The target is a homeodomain phBC6A51-type domain-containing protein from Sphingopyxis witflariensis.

Target sequence: MPTLIAKERDMILRDRDGTKQDVLSNQERMLRLAERDHGLTAKVIAAETGIPVPTIQSWRRSPPVAMALADFVLVCRVIPDSLTSLCTEPSGKHVGTNGPEEGDLDAVASHAGDFAHEYQKARHPASPGGVAIVPQEAAKLHEIRGGLVAVARRAA

Starting nanobody, numbered sequentially along its chain: QVQLQESGGGVVGPGGSLRLACAFSGRTFSKYDMAWFRQTPGEERDFVAAIFGRQGVESYGDFVEGRFTITRDNAKNTVNLQMNFLKPEDTADYYCAAGGAFRGKGEWEYWGQGTQVTVSS

Predicted complex (target, then binder):
């Protein structure tokens, strides 16, 4: 029978390997969505960061090359926080962009005001669909809500 | 404010060519990044091509495989997409987009209504 110590060591090693596989999968997802939704291809990322194109392409290979930490920091300057957060998700943490303290409070107030305003417009009887929220209105509200959540997390 | 209008879509046989144009209405066209995206029903939008900044850095989705060329004409406030060697899988609605004049590459703020491209056998 394996000892309790040997069993705990095996669990720790599998946990590390599992985390690595999750991060490798999520780095591929980050790069795929950055290209698909934002046009941020390896060529564009290289131009903005100085990282060679072949290095960036290797992060999506099969098998993928793990992104070095310094390269991830450079990538965070280019790829949106919602996508770079995929790589930190296994830790339960997200990537946020620092801002001025006063600017953070103003940003929260501005986004909250935008949401309230757009919601009232969508609920107005004279709007498309009357008091019902139509798809275009819902999409706008979801966009504003996303921005509000992002700035609120930074201000916390 | 900024408005985008696509044109040039249509029906073409496999191996054919089309040239899409996007007319930009608004101030300071030369400050905007310009892009083309495409979408088939029930799928997410997919990046086709972009031209970033005044330096004119061009970027293409992998599926383009050298078949498309993006160009911009700052005198006419247009961006064009020359599409050659078209395949049935290129069939989609094609959208022009304009992005952040000041920062945030890949942040597409304005979108056109789209133009349909159909490649039929």
């Amino acid at each position: 029978m394996p000892t309790l110590i040997a069993k705990e060591r095996d669990m720790i090693l599998r946990d590390r390997d599992g985390t690595k596989q999750d991060v490798l999968s999520n780095q591929e997802r980050m790069l795929r969505l950055a290209e698909r939704d934002h046009g941020l291809t390896a060529k564009v990322i290289a131009a903005e960061t100085g990282i060679p194109v072949p290095t960036i392409q290797s992060w999506r290979r099969s098998p993928p090359v793990a992104m070095a930490l310094a390269d991830f920091v450079l990538v965070c300057r280019v790829i949106p926080d919602s996508l770079t957060s995929l790589c930190t998700e296994p830790s339960g943490k997200h990537v946020g962009t620092n801002g001025p303290e006063e600017g953070d409070l103003d940003a929260v107030a501005s986004h909250a005001g935008d949401f309230a305003h757009e919601y009232q417009k969508a609920r107005h009887p004279a709007s498309p669909g009357g008091v019902a929220i139509v798809p275009q209105e819902a999409a706008k509200l979801h966009e504003i809500r996303g921005g509000l959540v992002a700035v609120a997390r930074r201000a916390a | 404010q900024v408005q985008l209008q696509e044109s040039g879509g249509g029906v073409v046989g496999p191996g054919g060519s089309l040239r899409l144009a996007c007319a930009f209405s608004g101030r300071t066209f030369s400050k905007y990044d310009m892009a083309w995206f495409r979408q088939t029903p029930g799928e997410e939008r997919d990046f086709v091509a972009a031209i970033f900044g005044r330096q004119g850095v061009e970027s293409y989705g992998d599926f383009v495989e050298g078949r498309f060329t993006i160009t911009r004409d700052n005198a006419k406030n247009t961006v064009n997409l020359q599409m050659n060697f078209l395949k049935p899988e290129d069939t989609a609605d094609y959208y022009c987009a304009a992005g952040g004049a000041f920062r945030g590459k890949g942040e597409w703020e304005y979108w056109g209504q789209g133009t349909q491209v159909t490649v039929s056998s």

All structures and binding effects described here were predicted by computation, and none was measured.

The first design, R54P, was predicted to enhance affinity over the starting nanobody and became the reference, the best design so far and the base for further mutations. Neither arginine nor proline at this CDR2 position held a steady contact, but the binder shifted. Its Phe47 traded target Arg36 for His38, its Ser59 settled against target Gly39, its Lys105 gained a backbone hydrogen bond with target Val78, and its Phe37 left target Asp37. Proline may have acted indirectly, by restricting the loop's shape.

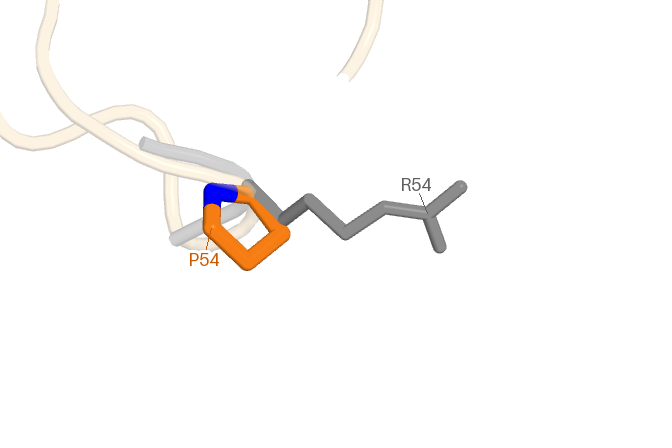
R54P, with the old binder laid onto the new pose and no target residue near enough to draw; close-ups show old side chains in gray, new ones in orange and target residues in blue. Dashes in these pictures mark polar contacts in a single prediction; the text goes by what most predictions agree on, which may be fewer bonds.

Per the model, K105F probably impaired recognition of the target, and it was dropped. Lys105, in CDR3, had lain against target Glu48 and Val78 and formed a salt bridge with the glutamate. Phenylalanine cannot pair with that charge, which may have mattered in this version of the loop, but the design could not be placed reliably on the target.

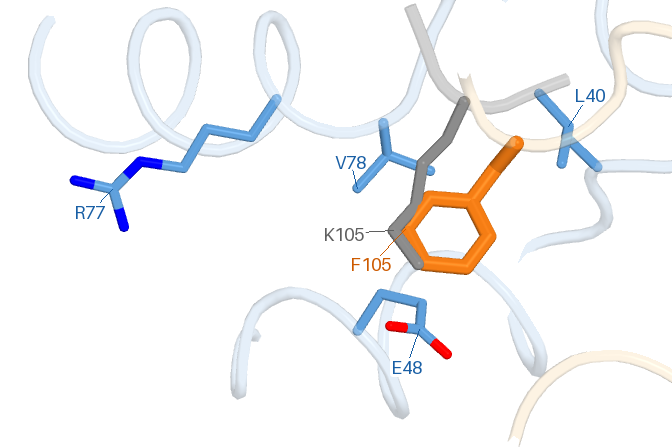
K105F, with target Leu40, Glu48, Arg77 and Val78.

Given D33N/F52Y/G106A, the design was expected to surpass the reference in binding, and it took over that role. In CDR2, Tyr52 kept the phenylalanine's packing against target Leu40 and Val44, gave up Gly39 and added a hydrogen bond to the backbone of target His38. In CDR3, Ala106 retained the backbone hydrogen bond to target His38, nestled against His38 and Leu40, and took over from Lys105 the backbone bond with target Val78. The pose shifted, and Asn33 in CDR1, like the aspartate before it, made no steady contact. This design alone could not divide the credit among the mutations.

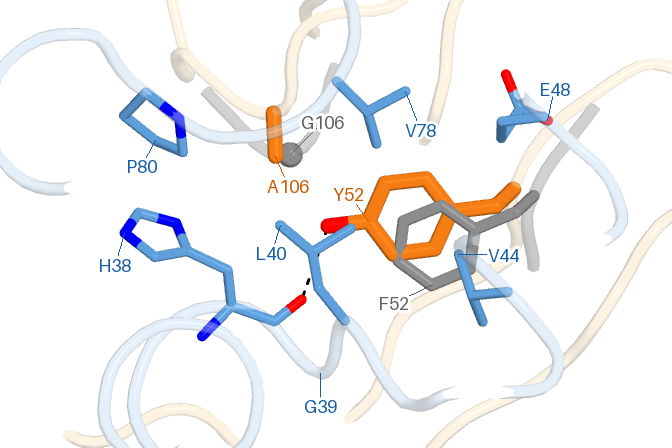
F52Y/G106A, with target His38, Leu40, Val44 and Val78 among the residues drawn.

The reversion Y52F was likely a setback for predicted binding, so tyrosine stayed. The binder's Phe52 still rested on target Leu40 and Val44 and regained Gly39, but the hydrogen bond to the target's His38 backbone was gone. Because the two side chains differ only by a hydroxyl, that bond is the probable source of tyrosine's advantage.

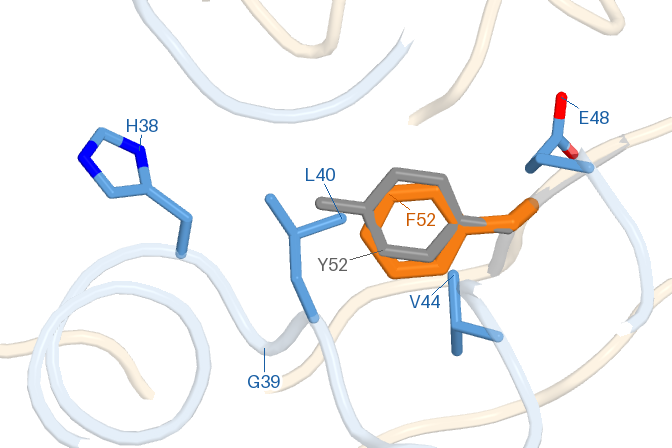
Y52F near target His38, Gly39, Leu40 and Val44, with the old binder laid onto the new pose.

With the reference as the baseline, V57T/S59Y/G104M sharply lowered predicted affinity and was discarded. The binder's Val57 had packed against target Lys43 and Val44, its Ser59 had hydrogen-bonded to the backbone of target Gly39, and its Gly104 had grazed target Glu48, Arg77 and Val78. No dependable complex emerged. Threonine could have made a nonpolar contact too polar, or the larger tyrosine and methionine could have lacked room.

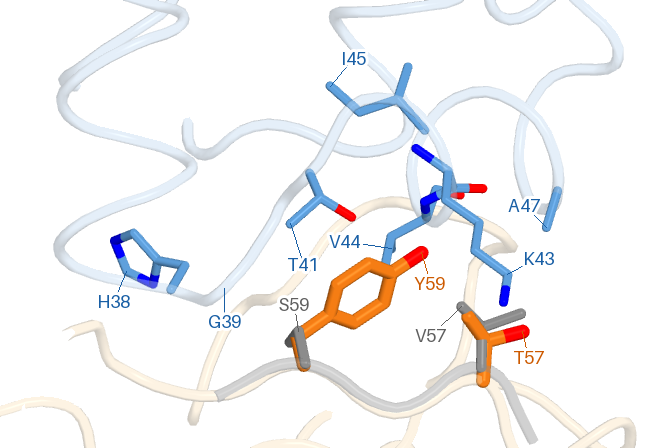
V57T/S59Y laid onto the earlier pose, near target Gly39, Thr41, Lys43 and Val44.

The model said Y52R/K105Y/E107W greatly weakened the interface, and the reference stood. Besides removing the Tyr52 ring and hydroxyl, the design changed two charged CDR3 residues. Lys105 had by now formed a salt bridge with target Asp81 and a hydrogen bond to target Thr97. The binder's Glu107 had leaned on target Pro80 and bonded to the Asp81 backbone, despite the neighboring negative charge. The new binding geometry was uncertain, and any relief of that repulsion apparently failed to offset the other changes.

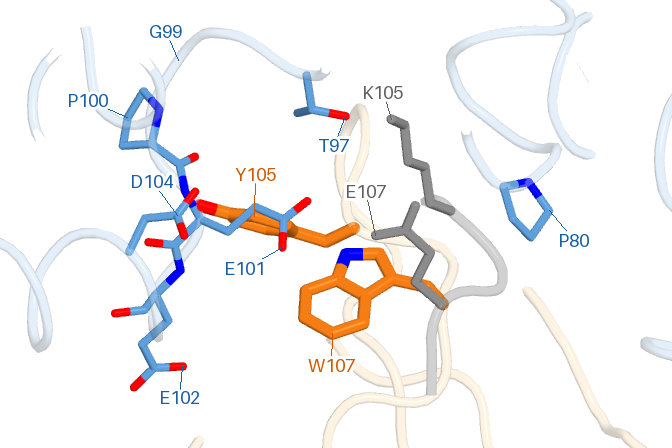
K105Y/E107W laid onto the earlier pose, near target Pro80, Thr97 and Glu101.

Design K31D was predicted to be roughly affinity-preserving and was not carried forward. The pose moved, but neither lysine nor aspartate at this CDR1 position engaged the target steadily, which probably explains why a charge reversal mattered so little.

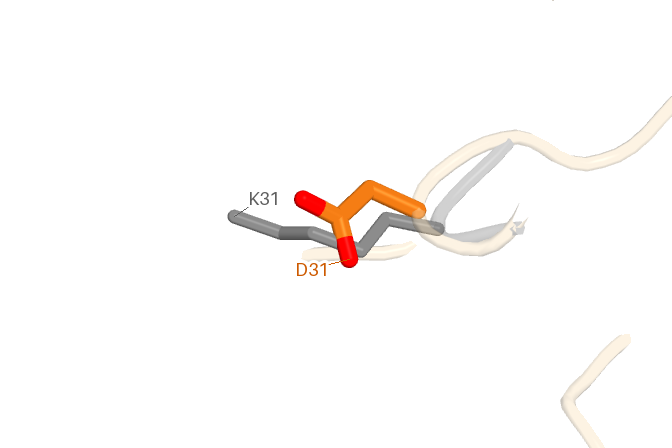
K31D, with the old binder laid onto the new pose and no target residue within drawing range.

Per the model, G53R/Q55R probably impaired recognition severely, and it was set aside. In CDR2, Gly53 had only brushed target Glu48, as Gln55 had target Ala47. Although arginine can pair with glutamate, the design found no convincing placement. Two long, positively charged side chains may have crowded the loop or altered its turn.

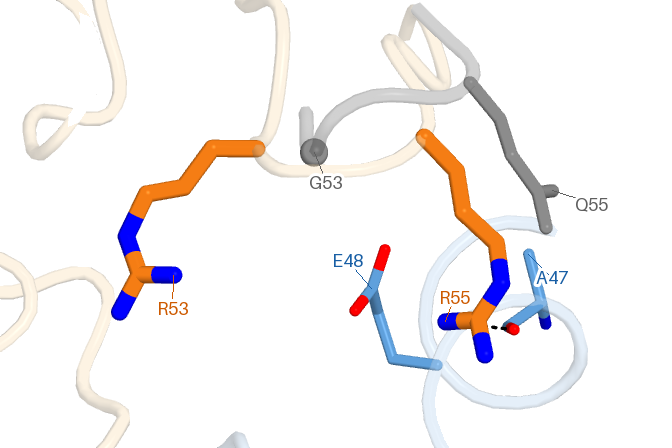
G53R/Q55R, with target Ala47 and Glu48.

Given Y52R/E107R, the design was expected to fall far short of the reference in binding and was rejected. Arginine at binder position 107 could in principle complement target Asp81, but no reliable pose supported that pairing. Meanwhile, a flexible, charged side chain replaced the binder's Tyr52 ring over target Leu40 and Val44. That mismatch was a plausible cause, though it was not isolated.

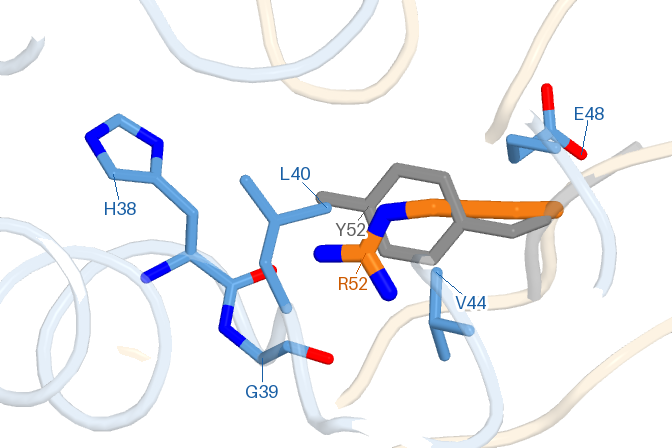
Y52R laid onto the earlier pose, near target His38, Leu40 and Val44.

G53R/G104Y was likely a major setback for predicted binding, and both glycines were retained. They had sat at the margin of contact, Gly53 by target Glu48 and Gly104 by target Glu48, Arg77 and Val78. Such faint contacts do not explain the loss, and the new complex was poorly defined. The loops may need glycine's small size or backbone freedom.

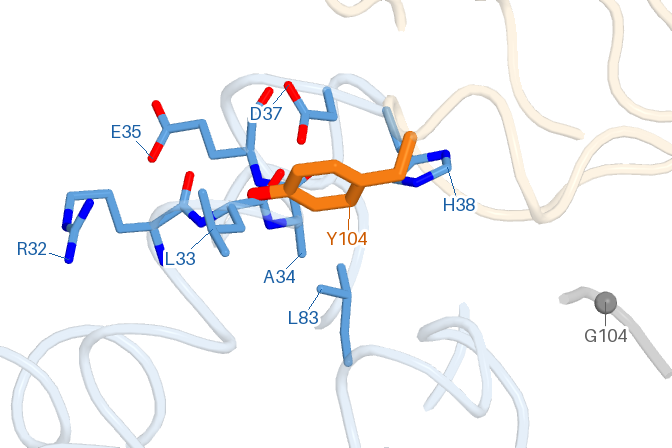
G104Y laid onto the earlier pose, with target Glu35, Asp37, His38 and Leu83 among the residues drawn.

Against the reference, S59K/R103K lowered computed affinity steeply and was not kept. The binder's Ser59 had fitted against target Gly39 and bonded to its backbone, whereas its Arg103 had merely skimmed target Arg77, Thr97 and Gly99. R103K conserves charge, so replacing the short serine seemed the likelier cause, although there was no trustworthy pose or single mutant to confirm it.

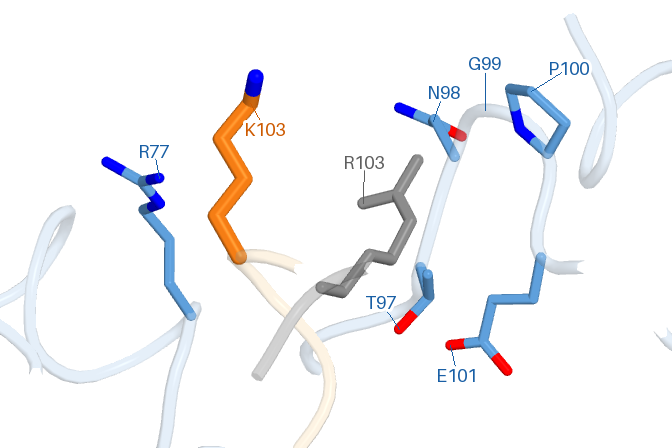
R103K laid onto the earlier pose, near target Arg77, Thr97 and Gly99.

The model indicated that Y52L/P54D weakened the interface greatly, leaving the reference unchanged. Leucine could not reproduce the hydrogen bond from the binder's Tyr52 to the target's His38 backbone. Aspartate removed the rigidity of Pro54 and put a negative charge where the proline had lightly touched target Glu48. Either mutation could have contributed, and the design had no clear placement.

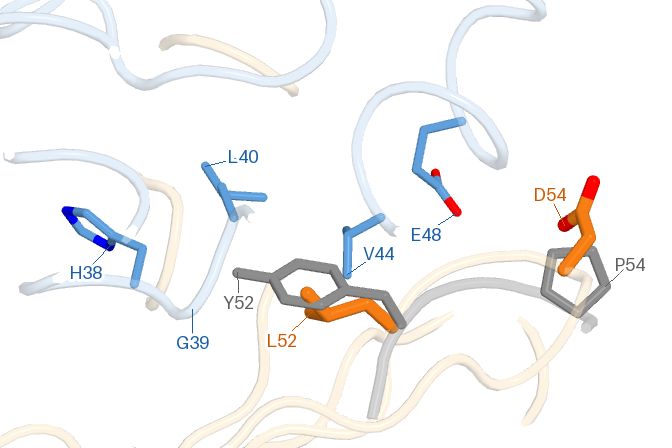
Y52L/P54D laid onto the earlier pose, near target His38, Leu40, Val44 and Glu48.

Design V57N/S59V/A106I was predicted to be strongly affinity-lowering and was abandoned. It put a polar amide at the contact with target Lys43 and Val44, removed the hydroxyl that bonded to target Gly39, and enlarged the alanine tucked against target His38 and Leu40. Each mutation plausibly disturbed a close fit, but no credible complex showed how.

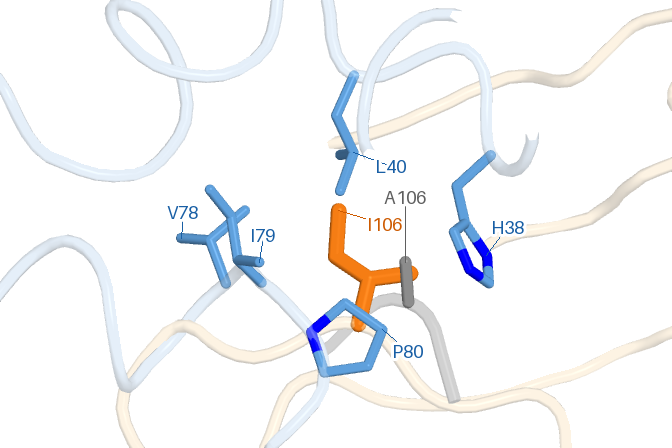
A106I laid onto the earlier pose, near target His38, Leu40, Val78 and Pro80.

Per the model, Y52L alone probably impaired recognition severely, and Tyr52 was kept. The design could not be positioned with any certainty. Phenylalanine, which also lacks the hydroxyl, had cost less and held its place. The comparison suggests that target Leu40 and Val44 favor a flat aromatic ring, and that hydrophobicity alone is insufficient.

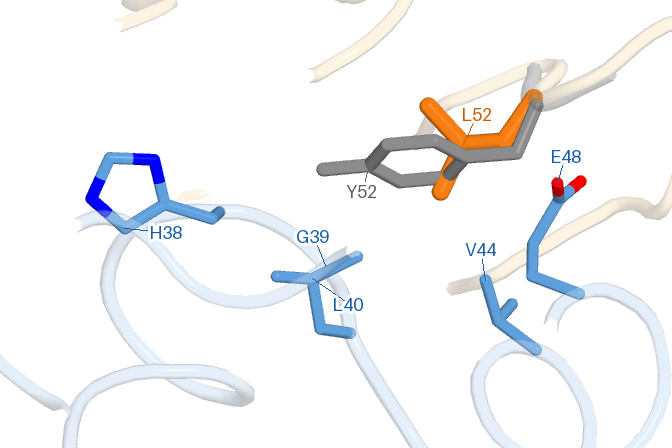
Y52L, with target His38, Gly39, Leu40, Val44 and Glu48.

Given F102P/K105F, the design was expected to bind better than the reference and replaced it. The binder's Phe105 exchanged the lysine's polar links to target Asp81 and Thr97 for packing against target Leu40, Val44, Glu48 and Val78. Its Pro102 only grazed target Glu101, where Phe102 had packed, and the shifted pose brought framework Asp62 near the like charge of target Glu35. K105F had been unfavorable earlier, so its effect appears to depend on context. Pro102, the intervening D33N/F52Y/G106A, or both may have helped the ring reach this largely nonpolar patch.

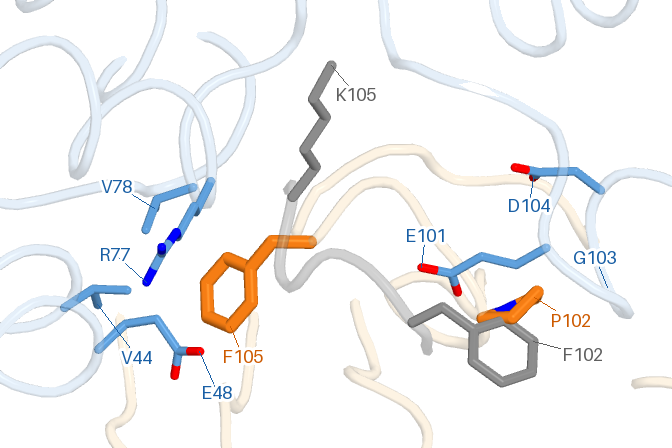
F102P/K105F, with target Val44, Glu48, Val78 and Glu101 among the residues drawn.

P102K/R103N/A106G was likely a step back in predicted binding and was not adopted. The binder's Lys102 packed against target Glu101, its Asn103 bonded to that glutamate and met target Thr97 and Arg154, and its Phe105 gained a backbone bond with target Val78. However, its Gly106 kept only the backbone bond to target His38, losing alanine's packing against target His38, Leu40 and Pro80. That methyl group may have been worth more than the new contacts, though losing proline could also have loosened the loop.

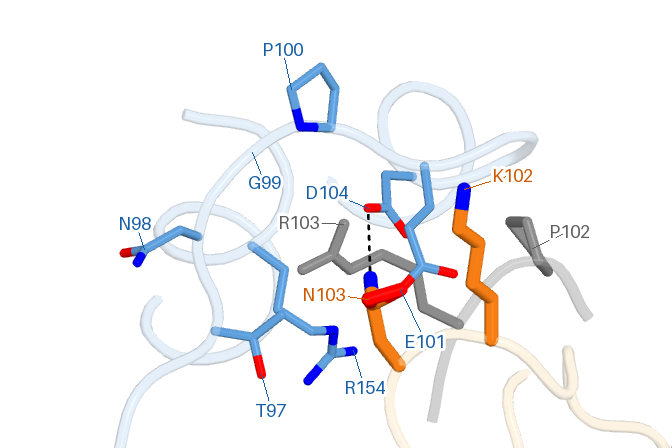
P102K/R103N, with target Thr97, Glu101 and Arg154 among the residues drawn.

Relative to the reference, R27L/F105Y/W108F greatly lowered modelled affinity and was dropped. In a shifted pose, the binder's Tyr105 hydrogen-bonded to target Glu48 and still lay against Glu48 and Val78, but left target Leu40 and Val44. Its Phe108, lacking tryptophan's ring NH, lost the hydrogen bond to target His38 and scarcely reached it. Position 27 in CDR1 made no steady contact either way, so the CDR3 mutations were the more probable causes.

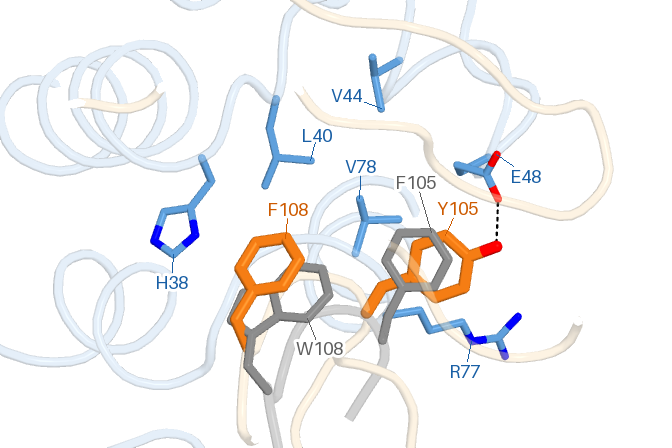
F105Y/W108F, with target His38, Leu40, Val44, Glu48, Arg77 and Val78.

The best design overall carried D33N/F52Y/R54P/F102P/K105F/G106A. It was predicted to bind far better than the starting nanobody, with a confidently modelled interface.

Final sequence: QVQLQESGGGVVGPGGSLRLACAFSGRTFSKYNMAWFRQTPGEERDFVAAIYGPQGVESYGDFVEGRFTITRDNAKNTVNLQMNFLKPEDTADYYCAAGGAPRGFAEWEYWGQGTQVTVSS

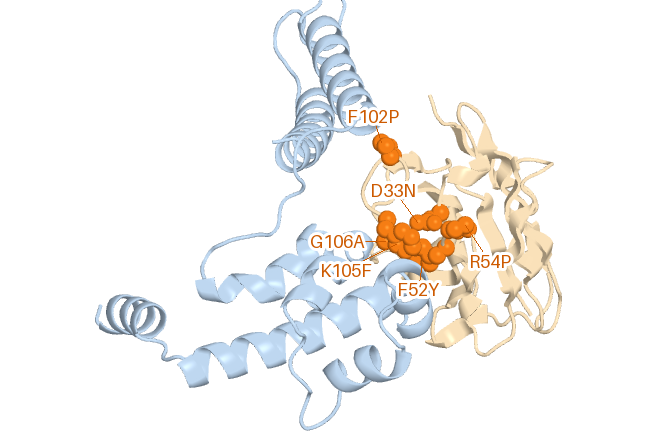
The whole final complex, with the target in pale blue, the binder in pale orange and side chains that differ from the start as orange spheres.

The predictions favor a binder that covers target Leu40, Val44 and Val78 with nonpolar side chains while hydrogen-bonding to target His38 and Gly39. The clearest preference is for tyrosine at binder position 52, where both ring and hydroxyl appear to count. Evidence from combined mutations supports alanine at 106 and tryptophan at 108 against target His38, a short serine at 59 against target Gly39, and valine at 57 against target Lys43 and Val44. Phenylalanine at 105 was favored alongside Pro102, Tyr52 and Ala106, and is best carried with them. The binder's Phe47 and Glu107 add packing, and its Pro54 seems to help indirectly.

The predictions disfavor nonaromatic residues at binder position 52. Less certainly, since these mutations came in groups, they also disfavor bulky residues at 53, 59, 104 and 106, polar ones at 57, and new polar contacts gained at the expense of packing around target Leu40.